Fitting an antibody to a charged, partly aromatic site on a schistosome protein

The site in question mixes charged side chains, tyrosines and exposed backbone across several strands and loops. An antibody that covers it strips water from polar groups and has to offer them new partners, while also fitting closely against the greasy patches in between. The target is the interleukin-4 inducing immunoglobulin-binding domain-containing protein of Schistosoma haematobium, possibly just one domain of it. Every structure and binding outcome here comes from a predictive model, and none from an assay.

Target sequence: MSANSMFLIALLSYTLINHLVSCKYYVRLHNGTNGASTEVNKSVGSLSPPWIPGSVCVPLIHDSKGQPPYWRLYEDVNYSGKDTAIGHGACIDDFMKSGLRRISSIQKCVYKKNETV

Starting antibody Fv: VH: EVQLQESGPSLVKPSQTLSLTCSVTGDSVTSNYWSWIRKFPGNKLEYMGYIHYLGGTNYHPSLKSRISITRDTSKNQYYLQLNSVTTEDTATYYCARNAGEYWGQGTSVTVSS VL: DIVLTQSPATLSVTPGDSVSLSCRASQSVSSFLHWYQQKSHESPRLLIKYATYLESGIPSRFSGSGSGTDFTLSINSVETEDFGMYFCQQFLTSPYTFGGGTKLEIK

The predicted pose of the binder on its target:
């Protein structure tokens, strides 16, 4: 991970913290090599360079008014390539076992429980 | 209500390209993701791939060299192109919203000389 | 690829019986599993989404349970229109995969 990518990730995390005053839900990506973590609270169509975390977790957050989102990780930008999901309150404890080699986009997803026919 | 309708040829010769269209009503191909799924003789289902509402795609690894899924947002349609078909591609082809919330009626495709 | 094993392959019952159909995943799929019904000459129909949620318009005699690797579709008091094929599908990790199906048939 280059120095410019670390600055962009830090800036994104700072911006997300300021916006998180109104947001409850996020996915947390833990860096396995230097202990840092980053929180993502919205869909991100491009991570450049791609991220390779040690682990990825969605904290368990109770929401009395609805169903919390789940998250989908993608190898390629713009929600393409190989993908895997993480349910609310779940972790991928070892990213290398996720089936993905990298994360280039992340989608915030809703459970589609009450769709009108 | 959401409805999907497959169209295309019912017979394709080996080595040719299979081209199918899915026409969508009741929703936009610029929301959700849109799948192609096929059912082989013997009741085996295979998820072939999808096009995401932002245009990204995912393909089954065994098909990756031969498959293309595209869309035309102005016609509210998406398409399957499967190159270099063999008799093993004989199946009923379905389009579907997301993983399978709604399915088209299916179109039977035979690959035969 | 995540393999889904459905059992039994065929289940012969009399209308009015209650039945359970099994789907077992080769690795955890969390709750990212759907159940489908397919009758002769019809398209698959979504019955149960996210392992346990009944799809709108599906009779309440259908229910789903399980999480992780072991999943069950239950039909309380089978009706004649319920005979046909039942498939589970995982959509946790691509490529998404289907089980081999269970045929529910009249005894």
């Amino acid at each position: 991970m280059s120095a410019n990518s670390m600055f962009l990730i830090a800036l994104l995390s700072y911006t997300l913290i300021n916006h998180l005053v109104s947001c409850k839900y996020y996915v947390r990506l833990h860096n396995g090599t230097n202990g840092a973590s980053t929180e993502v609270n919205k869909s991100v169509g491009s991570l450049s360079p791609p991220w390779i975390p040690g682990s990825v977790c969605v904290p368990l957050i109770h929401d009395s008014k609805g169903q919390p989102p789940y998250w989908r990780l993608y190898e390629d930008v713009n929600y393409s390539g190989k993908d895997t999901a993480i349910g609310h309150g779940a972790c991928i404890d070892d990213f290398m076992k996720s089936g993905l080699r990298r994360i280039s986009s992340i989608q915030k997803c809703v459970y589609k429980k009450n769709e009108t026919v | 209500e959401v409805q999907l309708q497959e169209s295309g040829p019912s017979l394709v010769k080996p080595s040719q390209t299979l081209s199918l269209t899915c026409s969508v009503t009741g929703d936009s191909v610029t929301s959700n993701y849109w799948s192609w799924i096929r059912k082989f003789p013997g009741n085996k289902l295979e998820y072939m791939g999808y096009i995401h509402y932002l245009g990204g795609t995912n393909y089954h690894p065994s098909l990756k060299s031969r498959i293309s899924i595209t869309r035309d947002t102005s016609k509210n349609q998406y398409y399957l192109q499967l190159n270099s078909v063999t008799t093993e591609d004989t199946a009923t082809y379905y389009c579907a919203r997301n993983a399978g919330e709604y399915w088209g009626q299916g179109t039977s495709v035979t690959v035969s000389s | 690829d995540i393999v889904l094993t459905q059992s039994p392959a065929t289940l012969s019952v009399t209308p009015g019986d209650s039945v359970s159909l099994s789907c077992r995943a080769s690795q955890s799929v969390s709750s990212f599993l759907h159940w489908y019904q397919q009758k002769s000459h019809e398209s698959p129909r979504l019955l149960i989404k996210y392992a346990t949620y009944l799809e709108s318009g599906i009779p309440s005699r259908f229910s789903g349970s399980g999480s992780g690797t072991d999943f069950t579709l239950s039909i309380n008091s089978v009706e004649t229109e319920d005979f046909g094929m039942y498939f589970c599908q995982q959509f946790l990790t691509s490529p998404y995969t289907f089980g081999g199906g269970t045929k529910l048939e009249i005894k």

Residues are numbered sequentially along each chain, with no antibody numbering scheme applied. Each trial mutates the best design so far, called the template.

1. Heavy-chain N32L and Y102H, together with light-chain Y96W, are predicted to hurt binding badly. In the template, heavy-chain Asn32 hydrogen-bonds to target Lys112, heavy-chain Tyr102 grazes target Val117, and light-chain Tyr96 hydrogen-bonds to target Arg72 and Asp83. Leucine cannot replace the amide's bond, and tryptophan needs more room than tyrosine. The variant has no reliable pose, however, and no single mutation can be blamed.

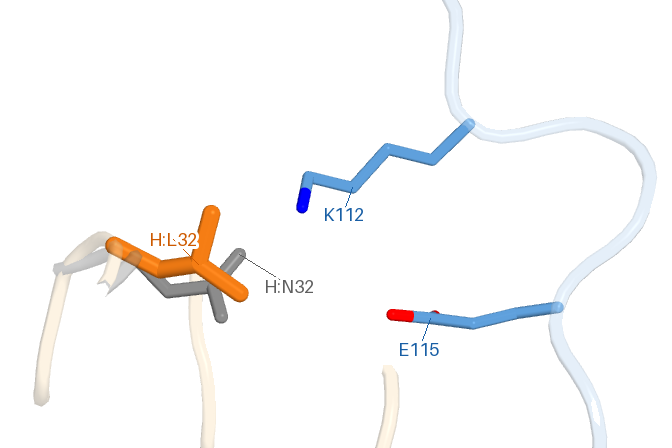
Heavy-chain N32L, laid onto the template's pose near target Lys112 and Glu115, with the old side chain gray, the new one orange and target residues blue. The close-ups each come from a single predicted structure, whose polar contacts are dashed; only those that persist from model to model count as bonds in the text.

2. With light-chain Y50V, predicted engagement of the target wanes. Valine in this CDR-L2 position still rests against target Tyr111, as the tyrosine does. Elsewhere, heavy-chain Asn32 loses its bond to target Lys112 and heavy-chain Arg97 its salt bridge to target Glu115. The larger ring may help hold that target loop in place.

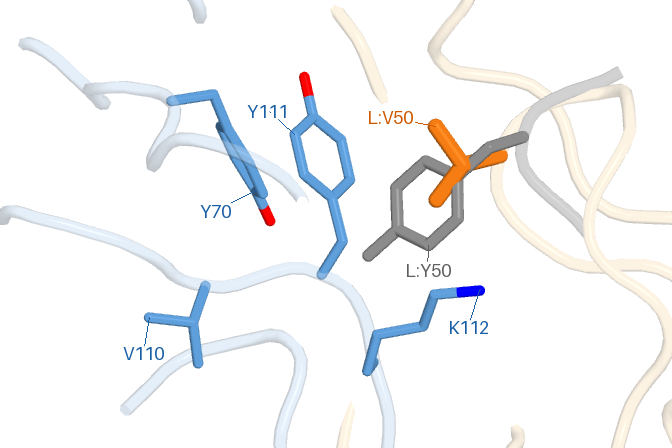
Light-chain Y50V beside target Tyr70, Val110, Tyr111 and Lys112.

3. Light-chain F32I against the template gives the template a large predicted advantage. Phe32, in CDR-L1, lies across target Tyr70, Ala85, Ile86 and Gly87, and with isoleucine the model cannot place the antibody with confidence. Both side chains are hydrophobic, so shape is the likely issue: a flat ring can cover a shallow patch that a branched chain cannot.

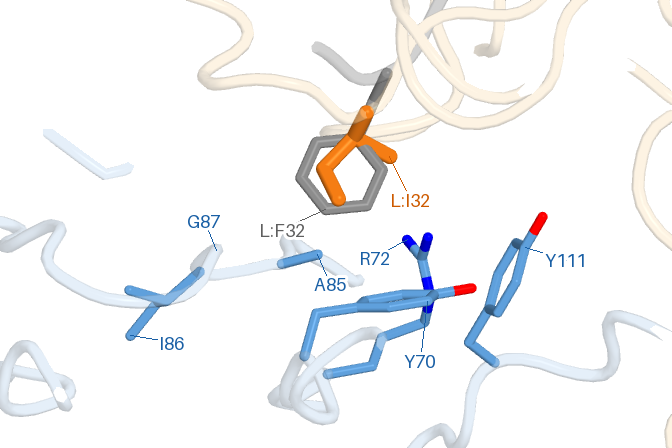
Light-chain F32I among target Tyr70, Arg72, Ala85, Ile86, Gly87 and Tyr111.

4. Heavy-chain Y50D hurts modelled binding severely. Tyr50, in CDR-H2, hydrogen-bonds to target Asp83, whereas the new aspartate makes no lasting contact. The antibody shifts, losing the salt bridge to target Glu115 and the packing of light-chain Tyr53 on target Lys113. Replacing a long hydrogen-bond donor with a short acid probably leaves the target's carboxylate both short of a partner and repelled.

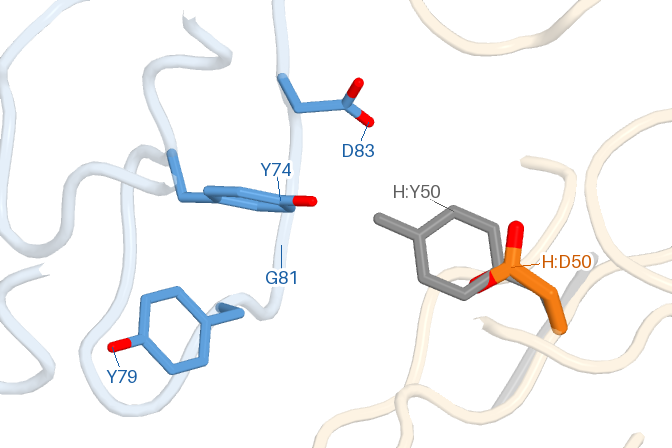
Heavy-chain Y50D near target Tyr74, Tyr79, Gly81 and Asp83.

5. For heavy-chain Y102L with light-chain K49Q and T93P, computed engagement weakens. Light-chain Lys49, a framework residue, bonds to the backbone of target Lys112 and Lys113, but glutamine only brushes Lys112. Proline gives up the hydrogen bond from light-chain Thr93 to target Thr84, and heavy-chain Leu102 has no steady contact. The lost polar contacts are plausible causes, though their shares cannot be separated.

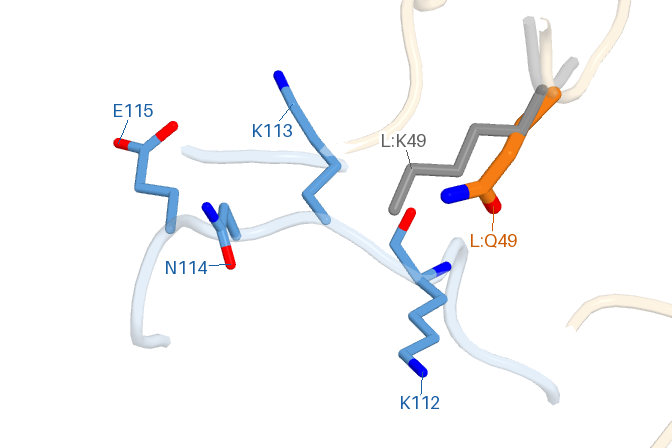
Light-chain K49Q beside target Lys112, Lys113, Asn114 and Glu115.

6. Heavy-chain H52F with light-chain F32M and L92Y, set against the template, leaves the template far ahead in predicted binding. No dependable pose emerges. Phenylalanine cannot make the hydrogen bond from heavy-chain His52 to target Gln107, and tyrosine adds bulk where light-chain Leu92 meets target Ala85. Methionine removes the same ring as in trial 3, which might be enough by itself, but this trial does not isolate it.

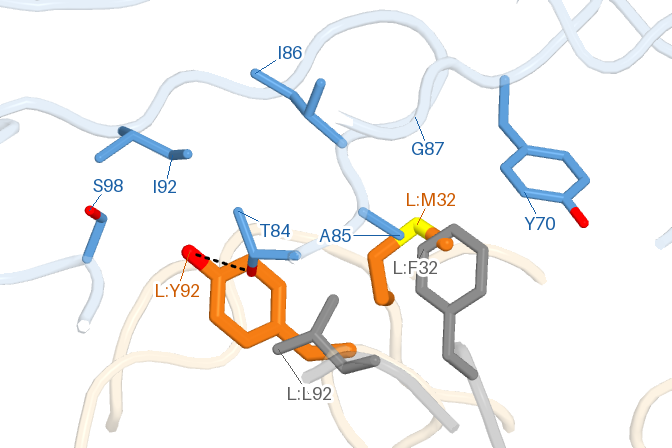
Light-chain L92Y and F32M near target Tyr70, Thr84, Ala85, Ile86, Gly87, Ile92 and Ser98.

7. Light-chain F91S is expected to hurt binding. This CDR-L3 position bonds to target Arg72 through its backbone, and serine keeps that bond. Yet the heavy chain loses its polar links to target Lys112 and Glu115, while new packing appears on target Thr116 and Val117. The ring may act indirectly, bracing the neighbouring antibody loops.

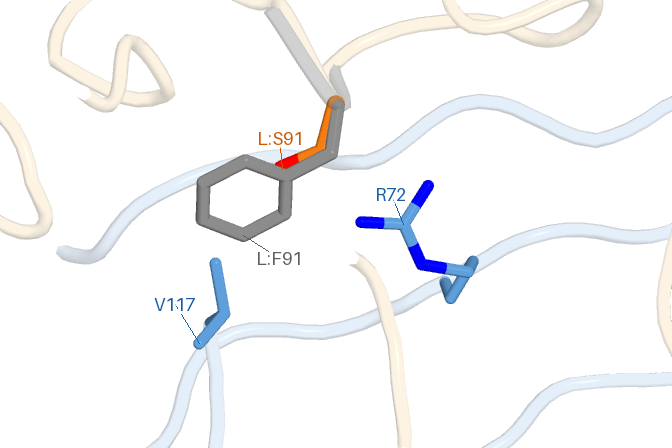
Light-chain F91S with target Arg72 and Val117.

8. With heavy-chain H52V, modelled engagement falls sharply. His52, in CDR-H2, packs against target Tyr79 and Gln107 and hydrogen-bonds to the latter. Valine keeps only the Tyr79 contact, and a new backbone bond from heavy-chain Thr57 to target Ser80 does not compensate. The position seems to need both reach and polarity, which also fits trial 6.

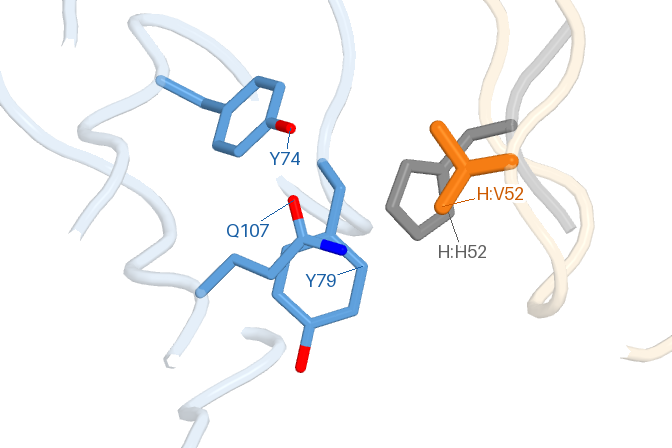
Heavy-chain H52V near target Tyr74, Tyr79 and Gln107.

9. Heavy-chain L54S against the template gives the variant the predicted advantage. Leu54, in CDR-H2, simply packs on target Tyr79. Serine keeps that contact and adds hydrogen bonding to target Asn78, including its backbone. A small hydroxyl apparently suits this polar loop better than extra hydrocarbon does. The variant becomes the template.

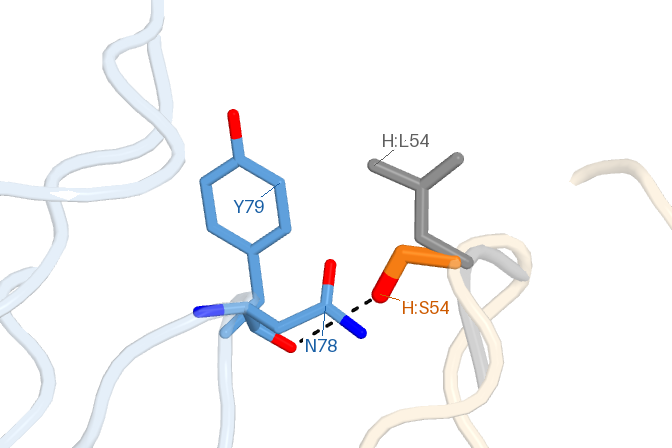
Heavy-chain L54S beside target Asn78 and Tyr79.

10. Light-chain Y50V, tried on the new template, is predicted to hurt binding. Tyr50 here packs against target Tyr70, Tyr111 and Lys112, while valine trades all of these for target Thr116. Heavy-chain Asn32 and light-chain Lys49 also lose their bonds to target Lys112. As in trial 2, removing the ring seems to unsettle the contacts around it.

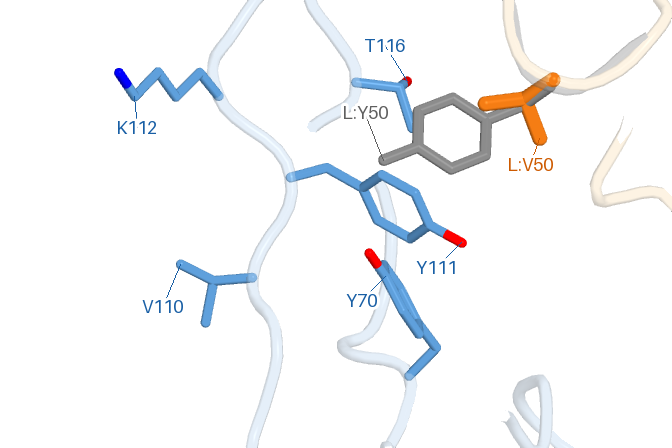
Light-chain Y50V with target Tyr70, Val110, Tyr111, Lys112 and Thr116.

11. With light-chain Y50D, computed engagement drops. An acid might seem a good match for nearby target Lys112, but it forms no salt bridge and only skims target Tyr111. The same bonds to Lys112 disappear as in trial 10. Since a small nonpolar residue and a small charged one both fall short, the broad ring is probably what matters.

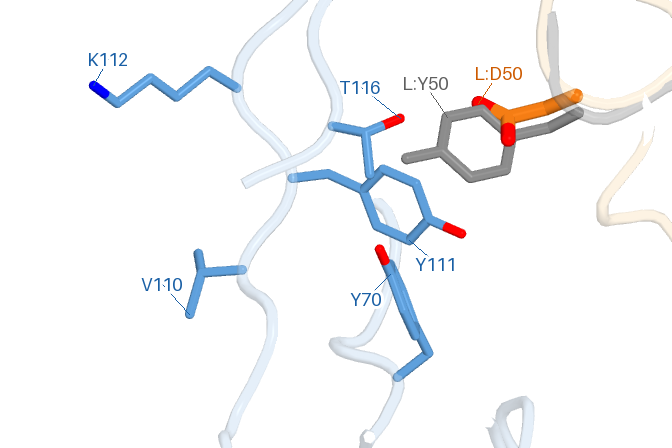
Light-chain Y50D with target Tyr70, Val110, Tyr111, Lys112 and Thr116.

12. Heavy-chain V29I and N98D with light-chain L92F, compared with the template, put the variant ahead in predicted binding. In CDR-H3, Asn98 hardly reaches target Lys112, whereas aspartate forms a salt bridge with it. Light-chain Phe92 preserves leucine's backbone bonds to target Arg72 and Ala85 and its packing on Ala85, and heavy-chain position 29 has no steady contact either way. Light-chain Tyr50 also gains a bond to the backbone of target Lys112. The salt bridge is an appealing explanation, but no variant tests it alone. All three mutations join the template.

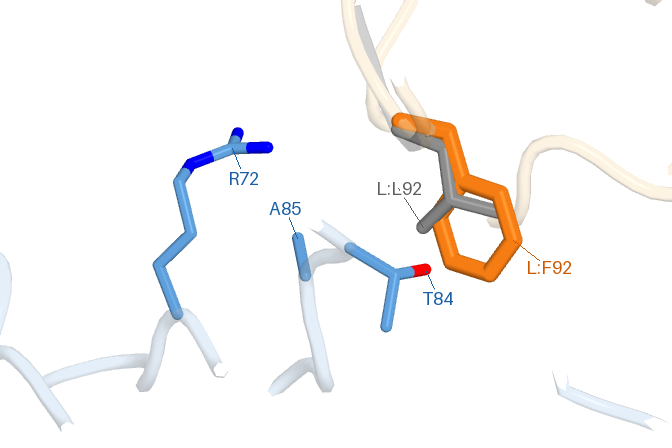
Light-chain L92F beside target Arg72, Thr84 and Ala85.

13. Heavy-chain G55R neither helps nor hurts modelled binding to any clear degree. Glycine makes no steady contact from this CDR-H2 position, and arginine merely brushes target Asn78, while heavy-chain His52 loses its packing on target Gln107. The new charge finds no acidic partner and probably stays mostly in solvent. The template keeps glycine.

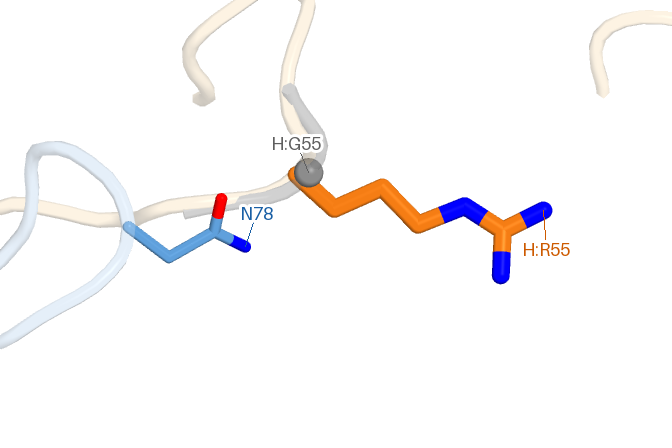
Heavy-chain G55R near target Asn78.

14. With light-chain Y96F, predicted engagement persists about unchanged. Removing the hydroxyl from this CDR-L3 residue costs the hydrogen bonds to target Arg72 and Asp83, but the ring now packs on Arg72. That packing may offset the loss, and both target residues have other partners in the antibody. The template keeps tyrosine.

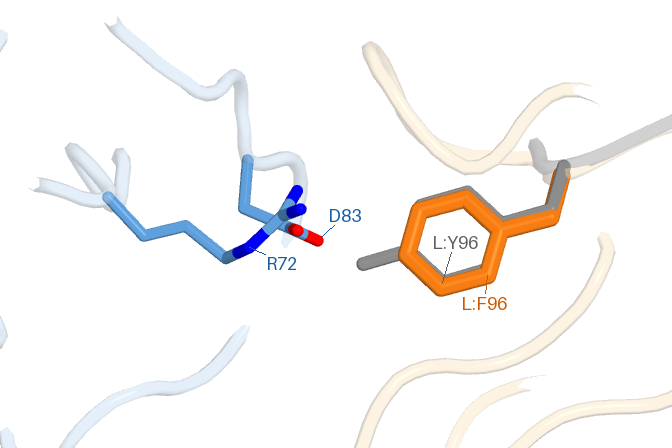
Light-chain Y96F with target Arg72 and Asp83.

15. Heavy-chain Y53F and G56R with light-chain K49Y, weighed against the template, leave the template with a wide predicted lead. Heavy-chain Phe53 packs on target Tyr79 and heavy-chain Arg56 on target Asn78, while light-chain Tyr49 swaps the backbone bond to target Lys112 for a bond to target Gln67. The antibody shifts, and the heavy chain loses hydrogen bonds to target Gly81, Asp83 and Lys112. The added bulk may push it out of register, though the mutation responsible is unknown.

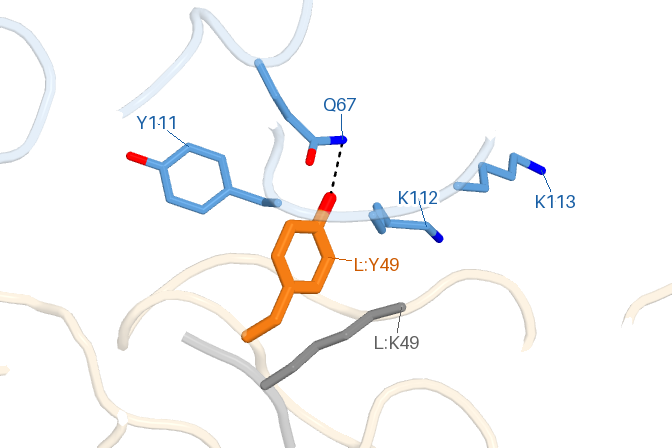
Light-chain K49Y near target Gln67, Tyr111, Lys112 and Lys113.

The best design overall comes from trial 12 and carries heavy-chain V29I, L54S and N98D with light-chain L92F. Its predicted binding is far better than the starting antibody's, and its interface is modelled with confidence.

Final antibody Fv: VH: EVQLQESGPSLVKPSQTLSLTCSVTGDSITSNYWSWIRKFPGNKLEYMGYIHYSGGTNYHPSLKSRISITRDTSKNQYYLQLNSVTTEDTATYYCARDAGEYWGQGTSVTVSS VL: DIVLTQSPATLSVTPGDSVSLSCRASQSVSSFLHWYQQKSHESPRLLIKYATYLESGIPSRFSGSGSGTDFTLSINSVETEDFGMYFCQQFFTSPYTFGGGTKLEIK

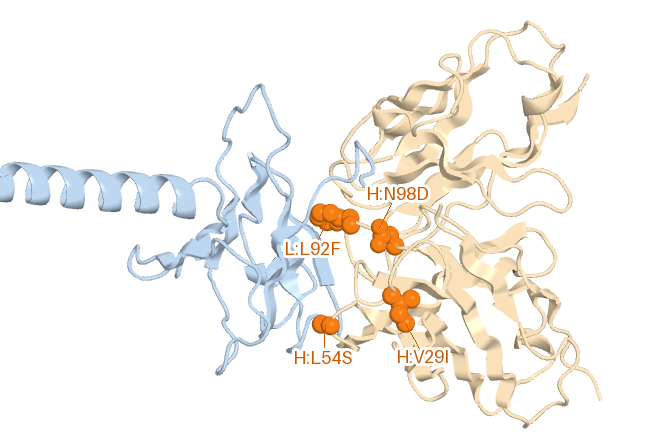
The whole final complex, with the target pale blue, the antibody pale orange and the side chains that differ from the start as orange spheres.

So what does this target want? The predictions favor aromatic rings at light-chain position 32, over target Tyr70 and Ala85 to Gly87, at light-chain 50, against target Tyr111 and Lys112, and at light-chain 91, apparently as a support. CDR-L3 supplies backbone bonds to target Arg72, Asp83 and Ala85, and its position 96 accepts tyrosine or phenylalanine.

On the heavy chain, they favor polar side chains of the proper reach: Tyr50 for target Asp83, His52 for target Gln107 and a small Ser54 for target Asn78. The best design also surrounds target Lys112 with heavy-chain Asn32 and Asp98 and light-chain Lys49, and pairs target Glu115 with heavy-chain Arg97, although none of these is tested alone.

The changes to avoid, by these predictions, are shrinking the key rings, putting an acid opposite target Asp83 and replacing heavy-chain His52 with a nonpolar residue. An added charge with no partner, as at heavy-chain 55, brings no expected gain.